# Shaping an antibody against holo-[acyl-carrier-protein] synthase

The target, holo-[acyl-carrier-protein] synthase from Verrucomicrobiae: MIFGTGIDIIDVARIGRVHSRWGEKFLNKFLRPDEIKYCQQQADPSPSIAARFAGKEAVSKAFGTGIGEKLNWHDLEIVHHERGRPMVRLHGKAKVLLMELGGKSVHISLSHSDGQAAAMAVLEG

The starting antibody Fv: VH: EVQLVESGGGLVQPGGSLRLSCAASGYTFTDYIINWVRQAPGKGLEWVGWINPDTGKTTYAADFKRRFTFSLDTSKSTAYLQMNSLRAEDTAVYYCAKAHLGDIYFYDYLDVWGQGTLVTVSS VL: DIQMTQSPSSLSASVGDRVTITCSASQDISSYLNWYQQKPGKAPKVLIYFADNLLSGVPSRFSGSGSGTDFTLTISSLQPEDFATYYCQQSYSDLWTFGQGTKVEIK

This is the structural model for those sequences.
Amino acid sequence: MIFGTGIDIIDVARIGRVHSRWGEKFLNKFLRPDEIKYCQQQADPSPSIAARFAGKEAVSKAFGTGIGEKLNWHDLEIVHHERGRPMVRLHGKAKVLLMELGGKSVHISLSHSDGQAAAMAVLEG
Amino acid sequence: EVQLVESGGGLVQPGGSLRLSCAASGYTFTDYIINWVRQAPGKGLEWVGWINPDTGKTTYAADFKRRFTFSLDTSKSTAYLQMNSLRAEDTAVYYCAKAHLGDIYFYDYLDVWGQGTLVTVSS
Amino acid sequence: DIQMTQSPSSLSASVGDRVTITCSASQDISSYLNWYQQKPGKAPKVLIYFADNLLSGVPSRFSGSGSGTDFTLTISSLQPEDFATYYCQQSYSDLWTFGQGTKVEIK
């Protein structure tokens, strides 16, 4: 049963400008250490950074809370399966929130082209 | 309390050089970018550029790239603006300002400003 | 460079008046626009960030609106301490720019 959905789109070039300006202080605002490591291993980190921002926004919309008191950026982790499929690992408040809603899992899909990154999320119960 | 204090302004001849200082206190100096903004007498604000004290990276507005250089002394929590080949139109109050980076949409703005230091370029 | 054009460049108003200042960007800057207030002999201070968010301690008579290219600062009931120059500033691009300023004077 679908309990919620979310979608988000973000400008990759904007992400790149903020990353250039602020460095790791920017990344630390919303990425966990392993996510930072993954993005920095890419030849151009901006698309993967932007996709993770959009993914976490989409997940927060699927929960119906947005990012805030009940669900923080670092409570969500975008990971890649062996075949390259993105998945969401839940930490801290995100685990609690999933249980409170009676949800079973959160699914995501990520895409980017020509300077935008998009993400969708489905909360399944 | 977060504070920025500019110093080093004064009277200089055209073609001369001057180095301004921006001493920061009350926060971790390397955590926030420092901007320079100037204001000619009776005129508006003009952005000069920024420096990131953690990475050393800089960006300058086009009009200043060739003549102005930012630098740092992180042991003193101080940013510097080196101005060369000064002209009468460089006469202004020079401010340094600390930026704030937001948590959502990564907006940024200049949240703490120094009092400014006056540079007068006069023949 | 993204050019920021403020209107009007100056205005005269009385205490209690509603004041509106506009700022137009030469290209879409989303909502990455800030408003600053500057009193004579003082450094500027930020009033509003991300188009419409008031800084803590800024009176509720100040409000911001707009997105894209057109933005507005409104003072709903002008007070004596509001006579100042107001600047918009975009942080969308890597090269930040200010509007030319709007001076609000006593009528």
């Amino acid at each position: 049963m679908i309990f919620g959905t979310g979608i988000d789109i973000i400008d990759v070039a904007r992400i790149g400008r903020v990353h250039s300006r602020w460095g790791e202080k920017f990344l630390n605002k919303f990425l966990r250490p392993d996510e930072i490591k993954y993005c920095q291993q890419q030849a151009d980190p901006s698309p993967s950074i932007a996709a993770r921002f959009a993914g976490k926004e989409a997940v927060s919309k699927a929960f119906g809370t947005g990012i805030g008191e009940k669900l923080n950026w670092h409570d969500l982790e975008i990971v890649h399966h062996e075949r390259g499929r993105p998945m969401v690992r839940l930490h801290g408040k995100a685990k609690v929130l999933l249980m409170e809603l009676g949800g079973k899992s959160v699914h995501i899909s990520l895409s980017h082209s020509d300077g935008q990154a998009a993400a969708m999320a489905v909360l399944e119960g | 309390e977060v504070q920025l204090v500019e110093s080093g302004g004064g009277l200089v001849q055209p073609g001369g050089s001057l180095r301004l200082s921006c001493a920061a206190s009350g926060y971790t100096f390397t955590d926030y970018i420092i901007n320079w903004v100037r204001q000619a007498p009776g005129k508006g604000l003009e952005w000069v550029g920024w420096i990131n004290p953690d990475t050393g990276k800089t960006t300058y507005a086009a009009d200043f790239k060739r003549r102005f250089t930012f630098s740092l002394d992180t042991s003193k929590s101080t940013a510097y603006l080196q101005m060369n080949s000064l002209r009468a139109e460089d006469t202004a109050v020079y401010y340094c300002a600390k930026a704030h980076l937001g948590d959502i949409y990564f907006y940024d703005y200049l949240d703490v400003w120094g009092q400014g230091t006056l540079v007068t370029v006069s023949s | 460079d993204i050019q920021m054009t403020q209107s009007p460049s100056s205005l005269s108003a009385s205490v209690g008046d509603r004041v509106t200042i506009t700022c137009s960007a030469s290209q879409d800057i989303s909502s990455y626009l800030n408003w600053y207030q500057q009193k004579p002999g003082k450094a500027p201070k930020v009033l509003i960030y991300f188009a419409d968010n008031l800084l803590s301690g800024v009176p509720s008579r100040f409000s911001g609106s707009g997105s894209g290219t057109d933005f507005t600062l409104t003072i709903s009931s002008l007070q004596p301490e509001d006579f100042a120059t107001y600047y918009c500033q975009q942080s969308y691009s890597d090269l930040w720019t200010f509007g030319q300023g709007t001076k609000v004077e006593i009528k």

The site is mostly helical. The target presents positively charged R14, R17, R21, K25 and K29 alongside nonpolar I10, I15, V18, W22, F26, F30, F53 and W73. Antibody residues are always marked heavy or light, and numbering runs sequentially along each chain.

Every structure and verdict here is a prediction about the interface, and none has been tested at the bench. Each round makes one or more swaps in the working design, the best so far.

## Round 1

Q: Suppose heavy F106L were present. Would the antibody become a poorer binder?

A: No, it is predicted to be about as good. In CDR-H3, the phenylalanine rests against target V18, F26, K29, F30 and F53. Leucine meets target I15, F26 and F53 and keeps the backbone hydrogen bond to target R14, so this greasy patch apparently does not require a ring. The working design stays.

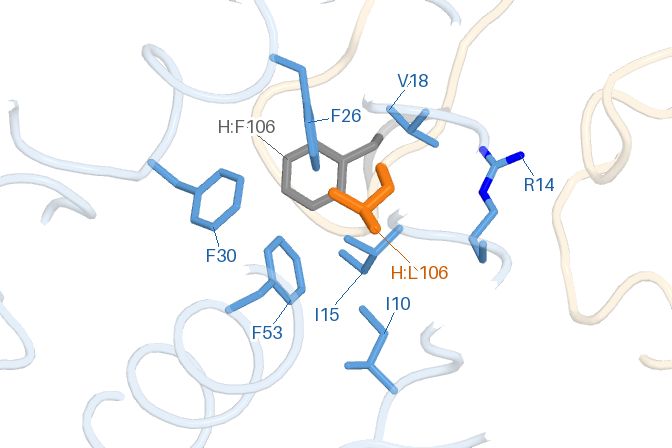
Heavy F106L near target I15, F26 and F53, with the old side chain gray, the new one orange and target residues blue. Dashes in these pictures mark polar contacts in a single prediction; the discussion ignores those that don't recur across predictions.

## Round 2

Q: Does the heavy I104V variant bind less or more avidly than the working design?

A: Equally avidly, by prediction. This CDR-H3 isoleucine only grazes target E57, and the shorter valine makes no lasting contact, so there is probably little to lose. The swap is dropped.

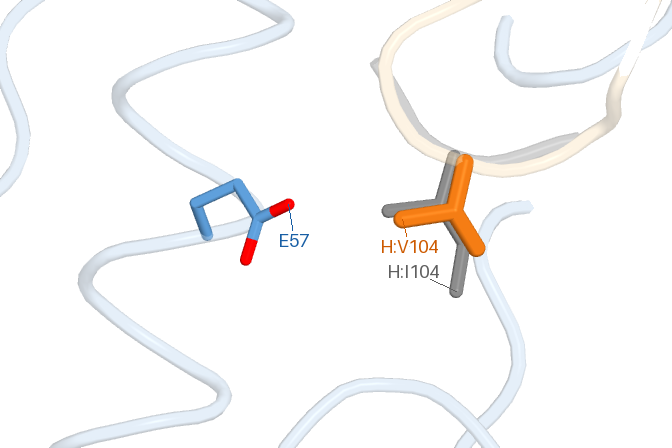
Heavy I104V beside target E57.

## Round 3

Q: Does light Y32A sacrifice binding strength?

A: No, computed strength is preserved. The CDR-L1 tyrosine lies against target R14, a contact alanine loses. That arginine trades hydrogen bonds with heavy F106 and light S91 for new ones with heavy Y105 and heavy Y107, which may compensate. We keep the tyrosine.

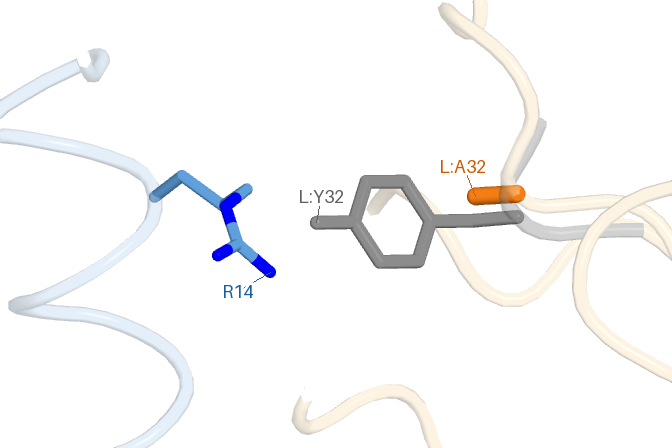
Light Y32A beside target R14.

## Round 4

Q: Does heavy L101G + heavy D108T show enhanced affinity over the working design?

A: No, predicted affinity is greatly diminished. Heavy L101 nestles against target W22, F26 and K29, while heavy D108 forms a salt bridge with target R21 and a hydrogen bond with target W22. Both CDR-H3 replacements merely brush that tryptophan, and heavy D103 loses its salt bridge to target K29. Lost nonpolar cover, lost charge pairing or both could be responsible. We take neither swap.

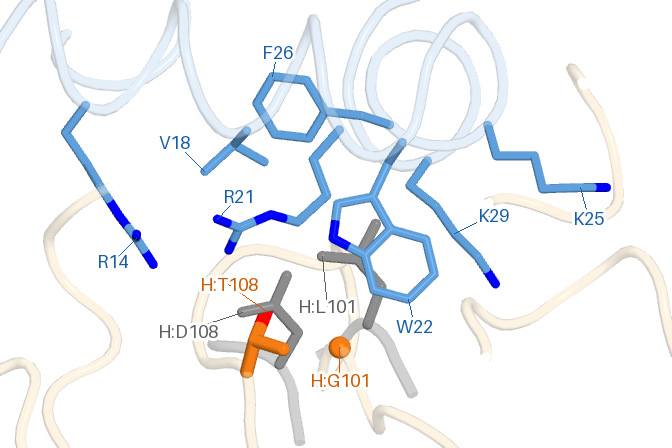
Heavy L101G + heavy D108T among target R21, W22, F26 and K29.

## Round 5

Q: True or false: heavy I104Y + heavy D108G would outperform the working design.

A: False, it is expected to underperform badly. The variant has no reliable modelled placement, so its contacts cannot be read. Glycine cannot reproduce the aspartate's bonds to target R21 and W22, but a bulky tyrosine where isoleucine skims target E57 might also interfere. Both are discarded.

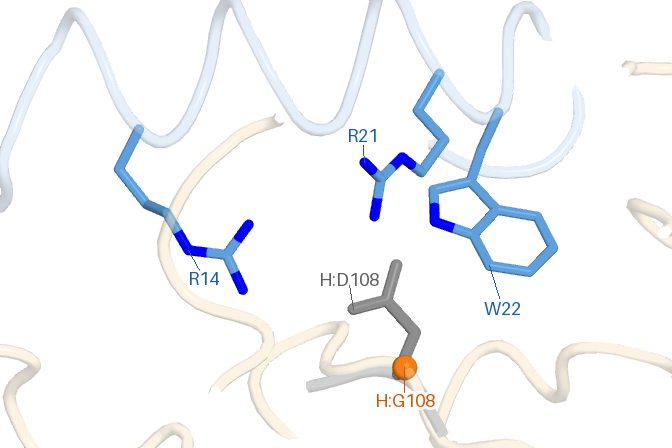
Heavy D108G with target R14, R21 and W22.

## Round 6

Q: What does heavy I33V + heavy H100E + heavy Y105P do to affinity?

A: It raises the predicted affinity. In CDR-H1, valine keeps the isoleucine's contacts with target R21 and W22. In CDR-H3, glutamate grazes target W22 as histidine does, and proline brushes target R14, where tyrosine brushes target R14 and F53.

The new packing comes from heavy I104, which reaches target F53 and W73. Proline may reshape the loop, and glutamate may suit the positive site, but we cannot separate their effects. All three swaps enter the working design.

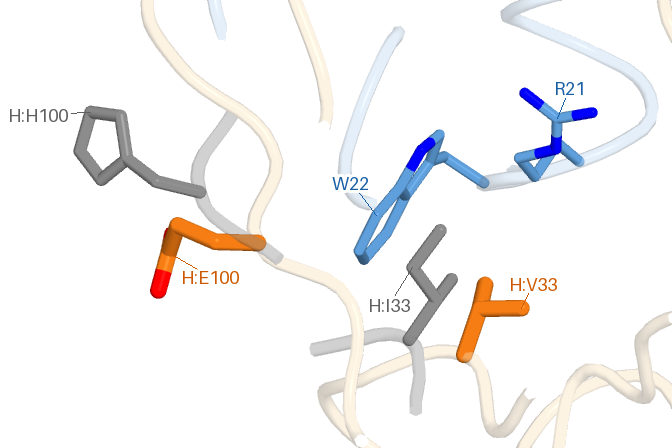
Heavy I33V + heavy H100E near target R21 and W22.

## Round 7

Q: Suppose we add heavy A99E. Would the antibody become a poorer binder?

A: Yes, a poorer one by prediction. This CDR-H3 alanine sits against target W22. Glutamate keeps that contact, hydrogen-bonds to the ring and forms a salt bridge with target R21, so the contacts do not explain the loss. Perhaps burying a larger, charged group costs more than its bonds repay. Alanine stays.

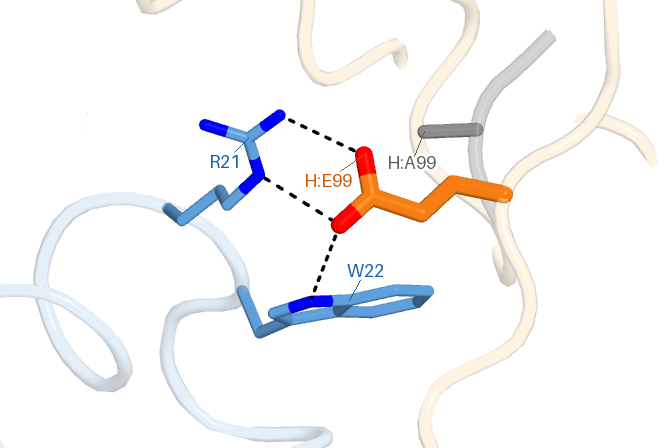
Heavy A99E beside target R21 and W22.

## Round 8

Q: Would you say heavy N35D + heavy F106L binds less or more avidly than the working design?

A: More avidly, as modelled. Heavy N35, in CDR-H1, has no steady target partner, whereas aspartate forms a salt bridge with target R21. Leucine gives up the ring's contacts with target K29 and F30, keeps target V18, F26 and F53, and adds target I10 and I15.

Since leucine alone ties in round 1, the new charge pair is the likelier cause, although the background has changed since then. Both swaps carry forward.

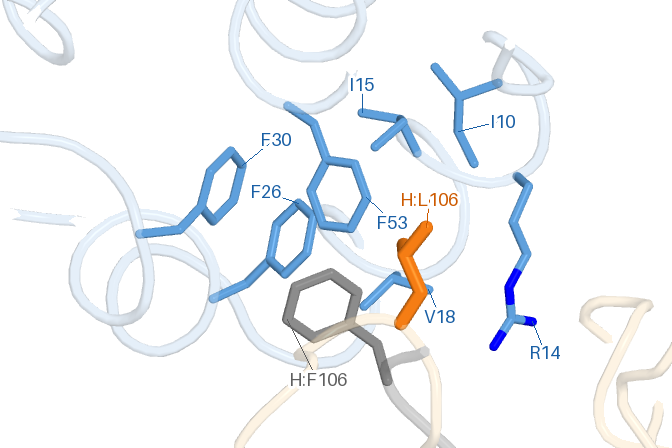
Heavy F106L among target I10, I15, V18, F26 and F53.

## Round 9

Q: Does heavy V33N + heavy D108S + light Y32L sacrifice binding strength?

A: Yes, a great deal of predicted strength. Heavy D108 by now pairs with both target R14 and R21, and serine retains only its hydrogen bond to target W22. Asparagine preserves the valine's packing and adds a bond to the backbone of target R21, while leucine largely lets go of target R14. The missing charge is a plausible culprit, though it is not isolated. None is adopted.

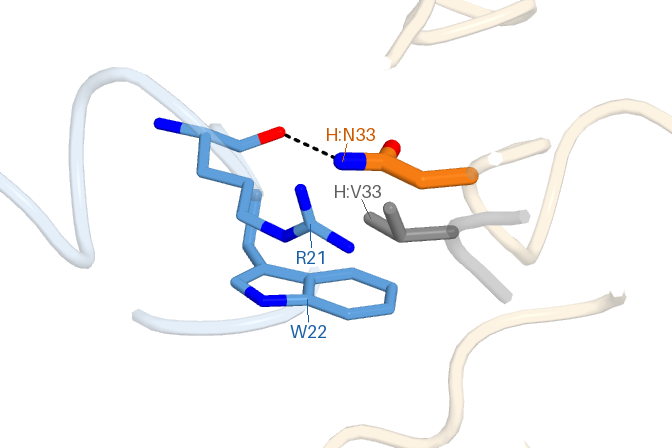
Heavy V33N beside target R21 and W22.

## Round 10

Q: Does light Y32A enhance affinity in the present working design?

A: No, computed affinity is comparable. Alanine again gives up the ring's packing with target R14, but light Y92 now leans on that arginine, possibly making up the difference. The tyrosine looks dispensable in both backgrounds, though we leave it in place.

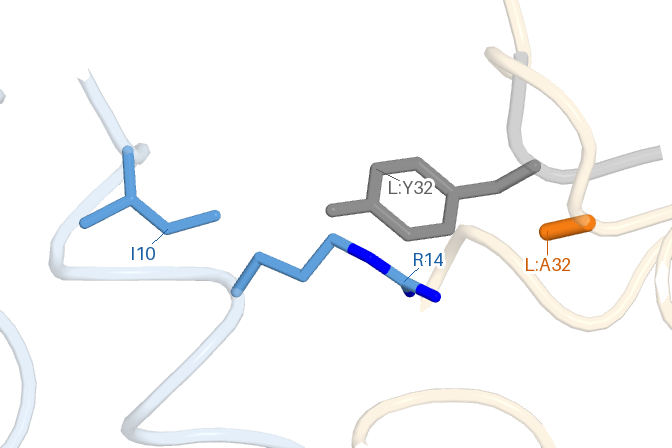
Light Y32A near target I10 and R14.

## Round 11

Q: True or false: heavy G102D would outperform the working design.

A: True, it is predicted to bind better. Glycine and aspartate alike only skim target K29, so direct contact does not explain the gain. Next door in CDR-H3, heavy D103 recovers the salt bridge to target K29 lost in round 8, and heavy W50 gains contact with target S20. Aspartate may steady the loop or add attraction to this positive surface. It joins the working design.

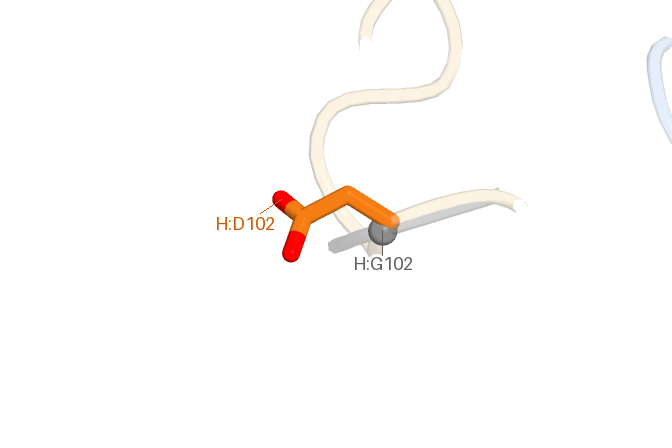
Heavy G102D, with no target residue near enough to draw.

## Round 12

Q: Tell me, what does light W96Y do to affinity?

A: It leaves predicted affinity about unchanged. Either CDR-L3 ring lies against target R21, and tyrosine adds a hydrogen bond to it. Losses elsewhere may offset that bond: heavy L106 leaves target I15, and heavy D108 loses its salt bridge to target R14. Tryptophan stays.

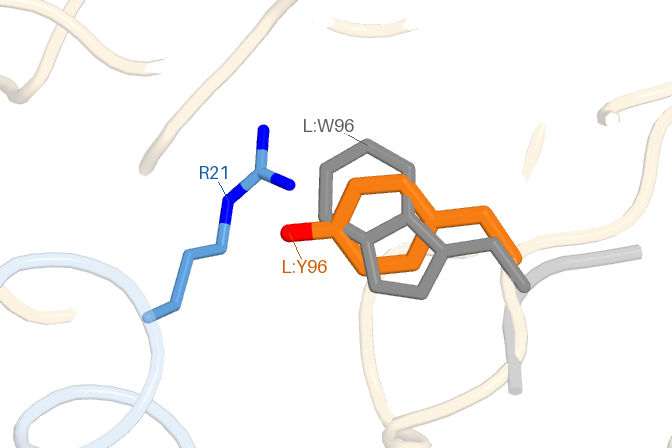
Light W96Y beside target R21.

## Round 13

Q: Suppose heavy D35P + heavy L106I + light D94Y were present. Would the antibody be a poorer binder?

A: Yes, it is predicted to be far poorer, with no trustworthy bound arrangement to inspect. Proline removes the charge that pairs with target R21 and may distort the backbone. Isoleucine changes the shape offered to the nonpolar patch, and tyrosine replaces an acid beside target R17. Any of these could contribute, and we keep none.

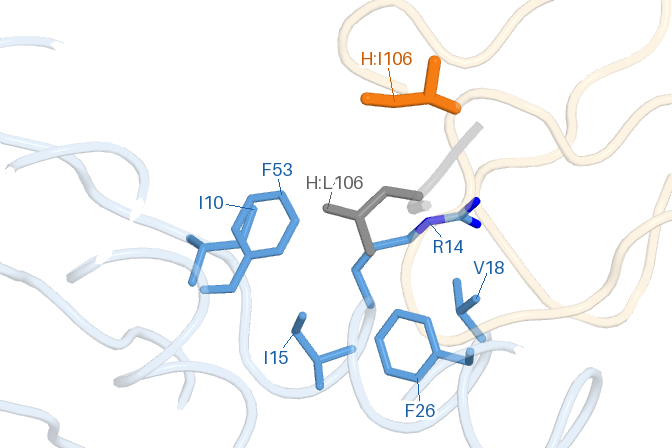
Heavy L106I, laid onto the earlier design's pose, among target I10, I15, V18, F26 and F53.

## Round 14

Q: May I ask whether heavy D31E + heavy D108G binds less or more avidly than the working design?

A: Far less avidly, by computation. In CDR-H1, the backbone of heavy D31 hydrogen-bonds to target K25, which glutamate only brushes. Glycine forfeits the salt bridges to target R14 and R21 and nearly all contact with target W22. Losing heavy D108 is the common thread with rounds 4, 5 and 9, making it the stronger suspect. The working design stands.

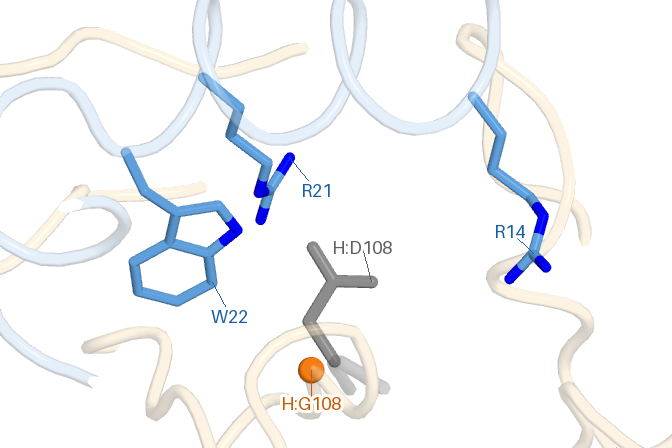
Heavy D108G near target R14, R21 and W22.

## Round 15

Q: Does heavy D31L + heavy L106V sacrifice binding strength?

A: No, predicted strength is preserved. Heavy L31 loses the backbone bond to target K25. Heavy V106 keeps its backbone bond to target R14, but of the leucine's nonpolar partners it retains only target F53. The thinner contacts do not explain the tie, which suggests some tolerance at both positions. Neither swap is carried forward.

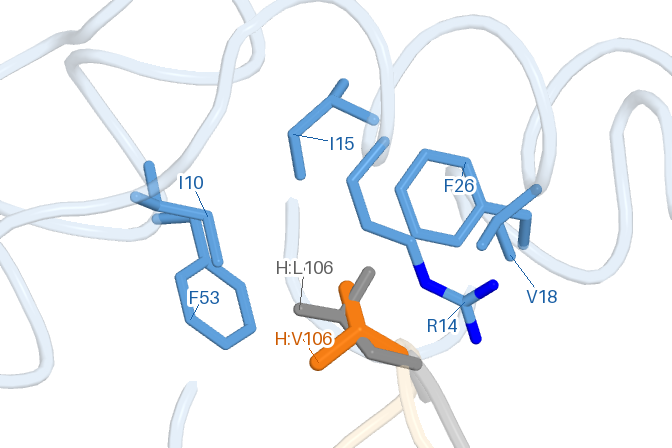
Heavy L106V near target R14, F26 and F53.

## What this target wants

The best design carries heavy I33V + N35D + H100E + G102D + Y105P + F106L, from rounds 6, 8 and 11, with the light chain unchanged. It is predicted to bind far better than the start, and its modelled interface is confident.

Its sequence: VH: EVQLVESGGGLVQPGGSLRLSCAASGYTFTDYVIDWVRQAPGKGLEWVGWINPDTGKTTYAADFKRRFTFSLDTSKSTAYLQMNSLRAEDTAVYYCAKAELDDIPLYDYLDVWGQGTLVTVSS VL: DIQMTQSPSSLSASVGDRVTITCSASQDISSYLNWYQQKPGKAPKVLIYFADNLLSGVPSRFSGSGSGTDFTLTISSLQPEDFATYYCQQSYSDLWTFGQGTKVEIK

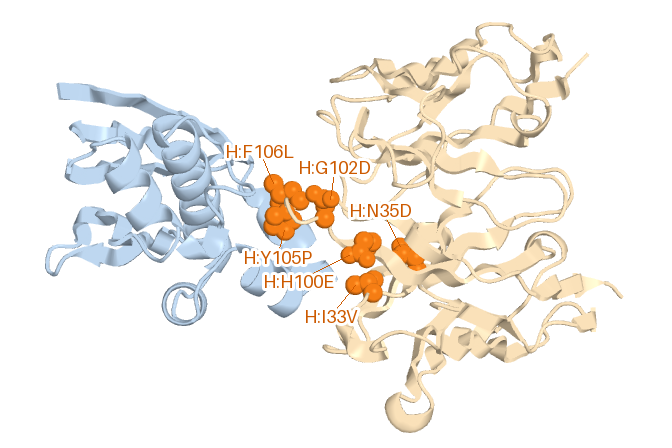
The whole final complex, with the target pale blue, the antibody pale orange and side chains that differ from the start as orange spheres.

The predictions favor well-placed acids facing the target's positive charges: heavy D108 at target R14 and R21, heavy D35 at target R21, and heavy D103 at target K29, with aspartate preferred over glycine at heavy 102.

The favored design also covers the nonpolar surface. Heavy V33, A99 and L101 meet target W22. Heavy P105, at first hardly in contact, ends up against target F26, K29, F30, F53 and W73. Heavy 106 suits a nonpolar side chain, with some freedom in size. Light S91 and Y92 hold target R14 through their backbones, light 96 accepts tryptophan or tyrosine against target R21, and the ring at light 32 appears optional.

Above all, the predictions argue against removing heavy D108: every variant lacking it fares far worse, although each carries other swaps too. They also disfavor glutamate at heavy 99 and, less conclusively, glycine at heavy 101 and proline at heavy 35. Even on this positive site, a new salt bridge does not guarantee a predicted gain, so where an acid sits matters.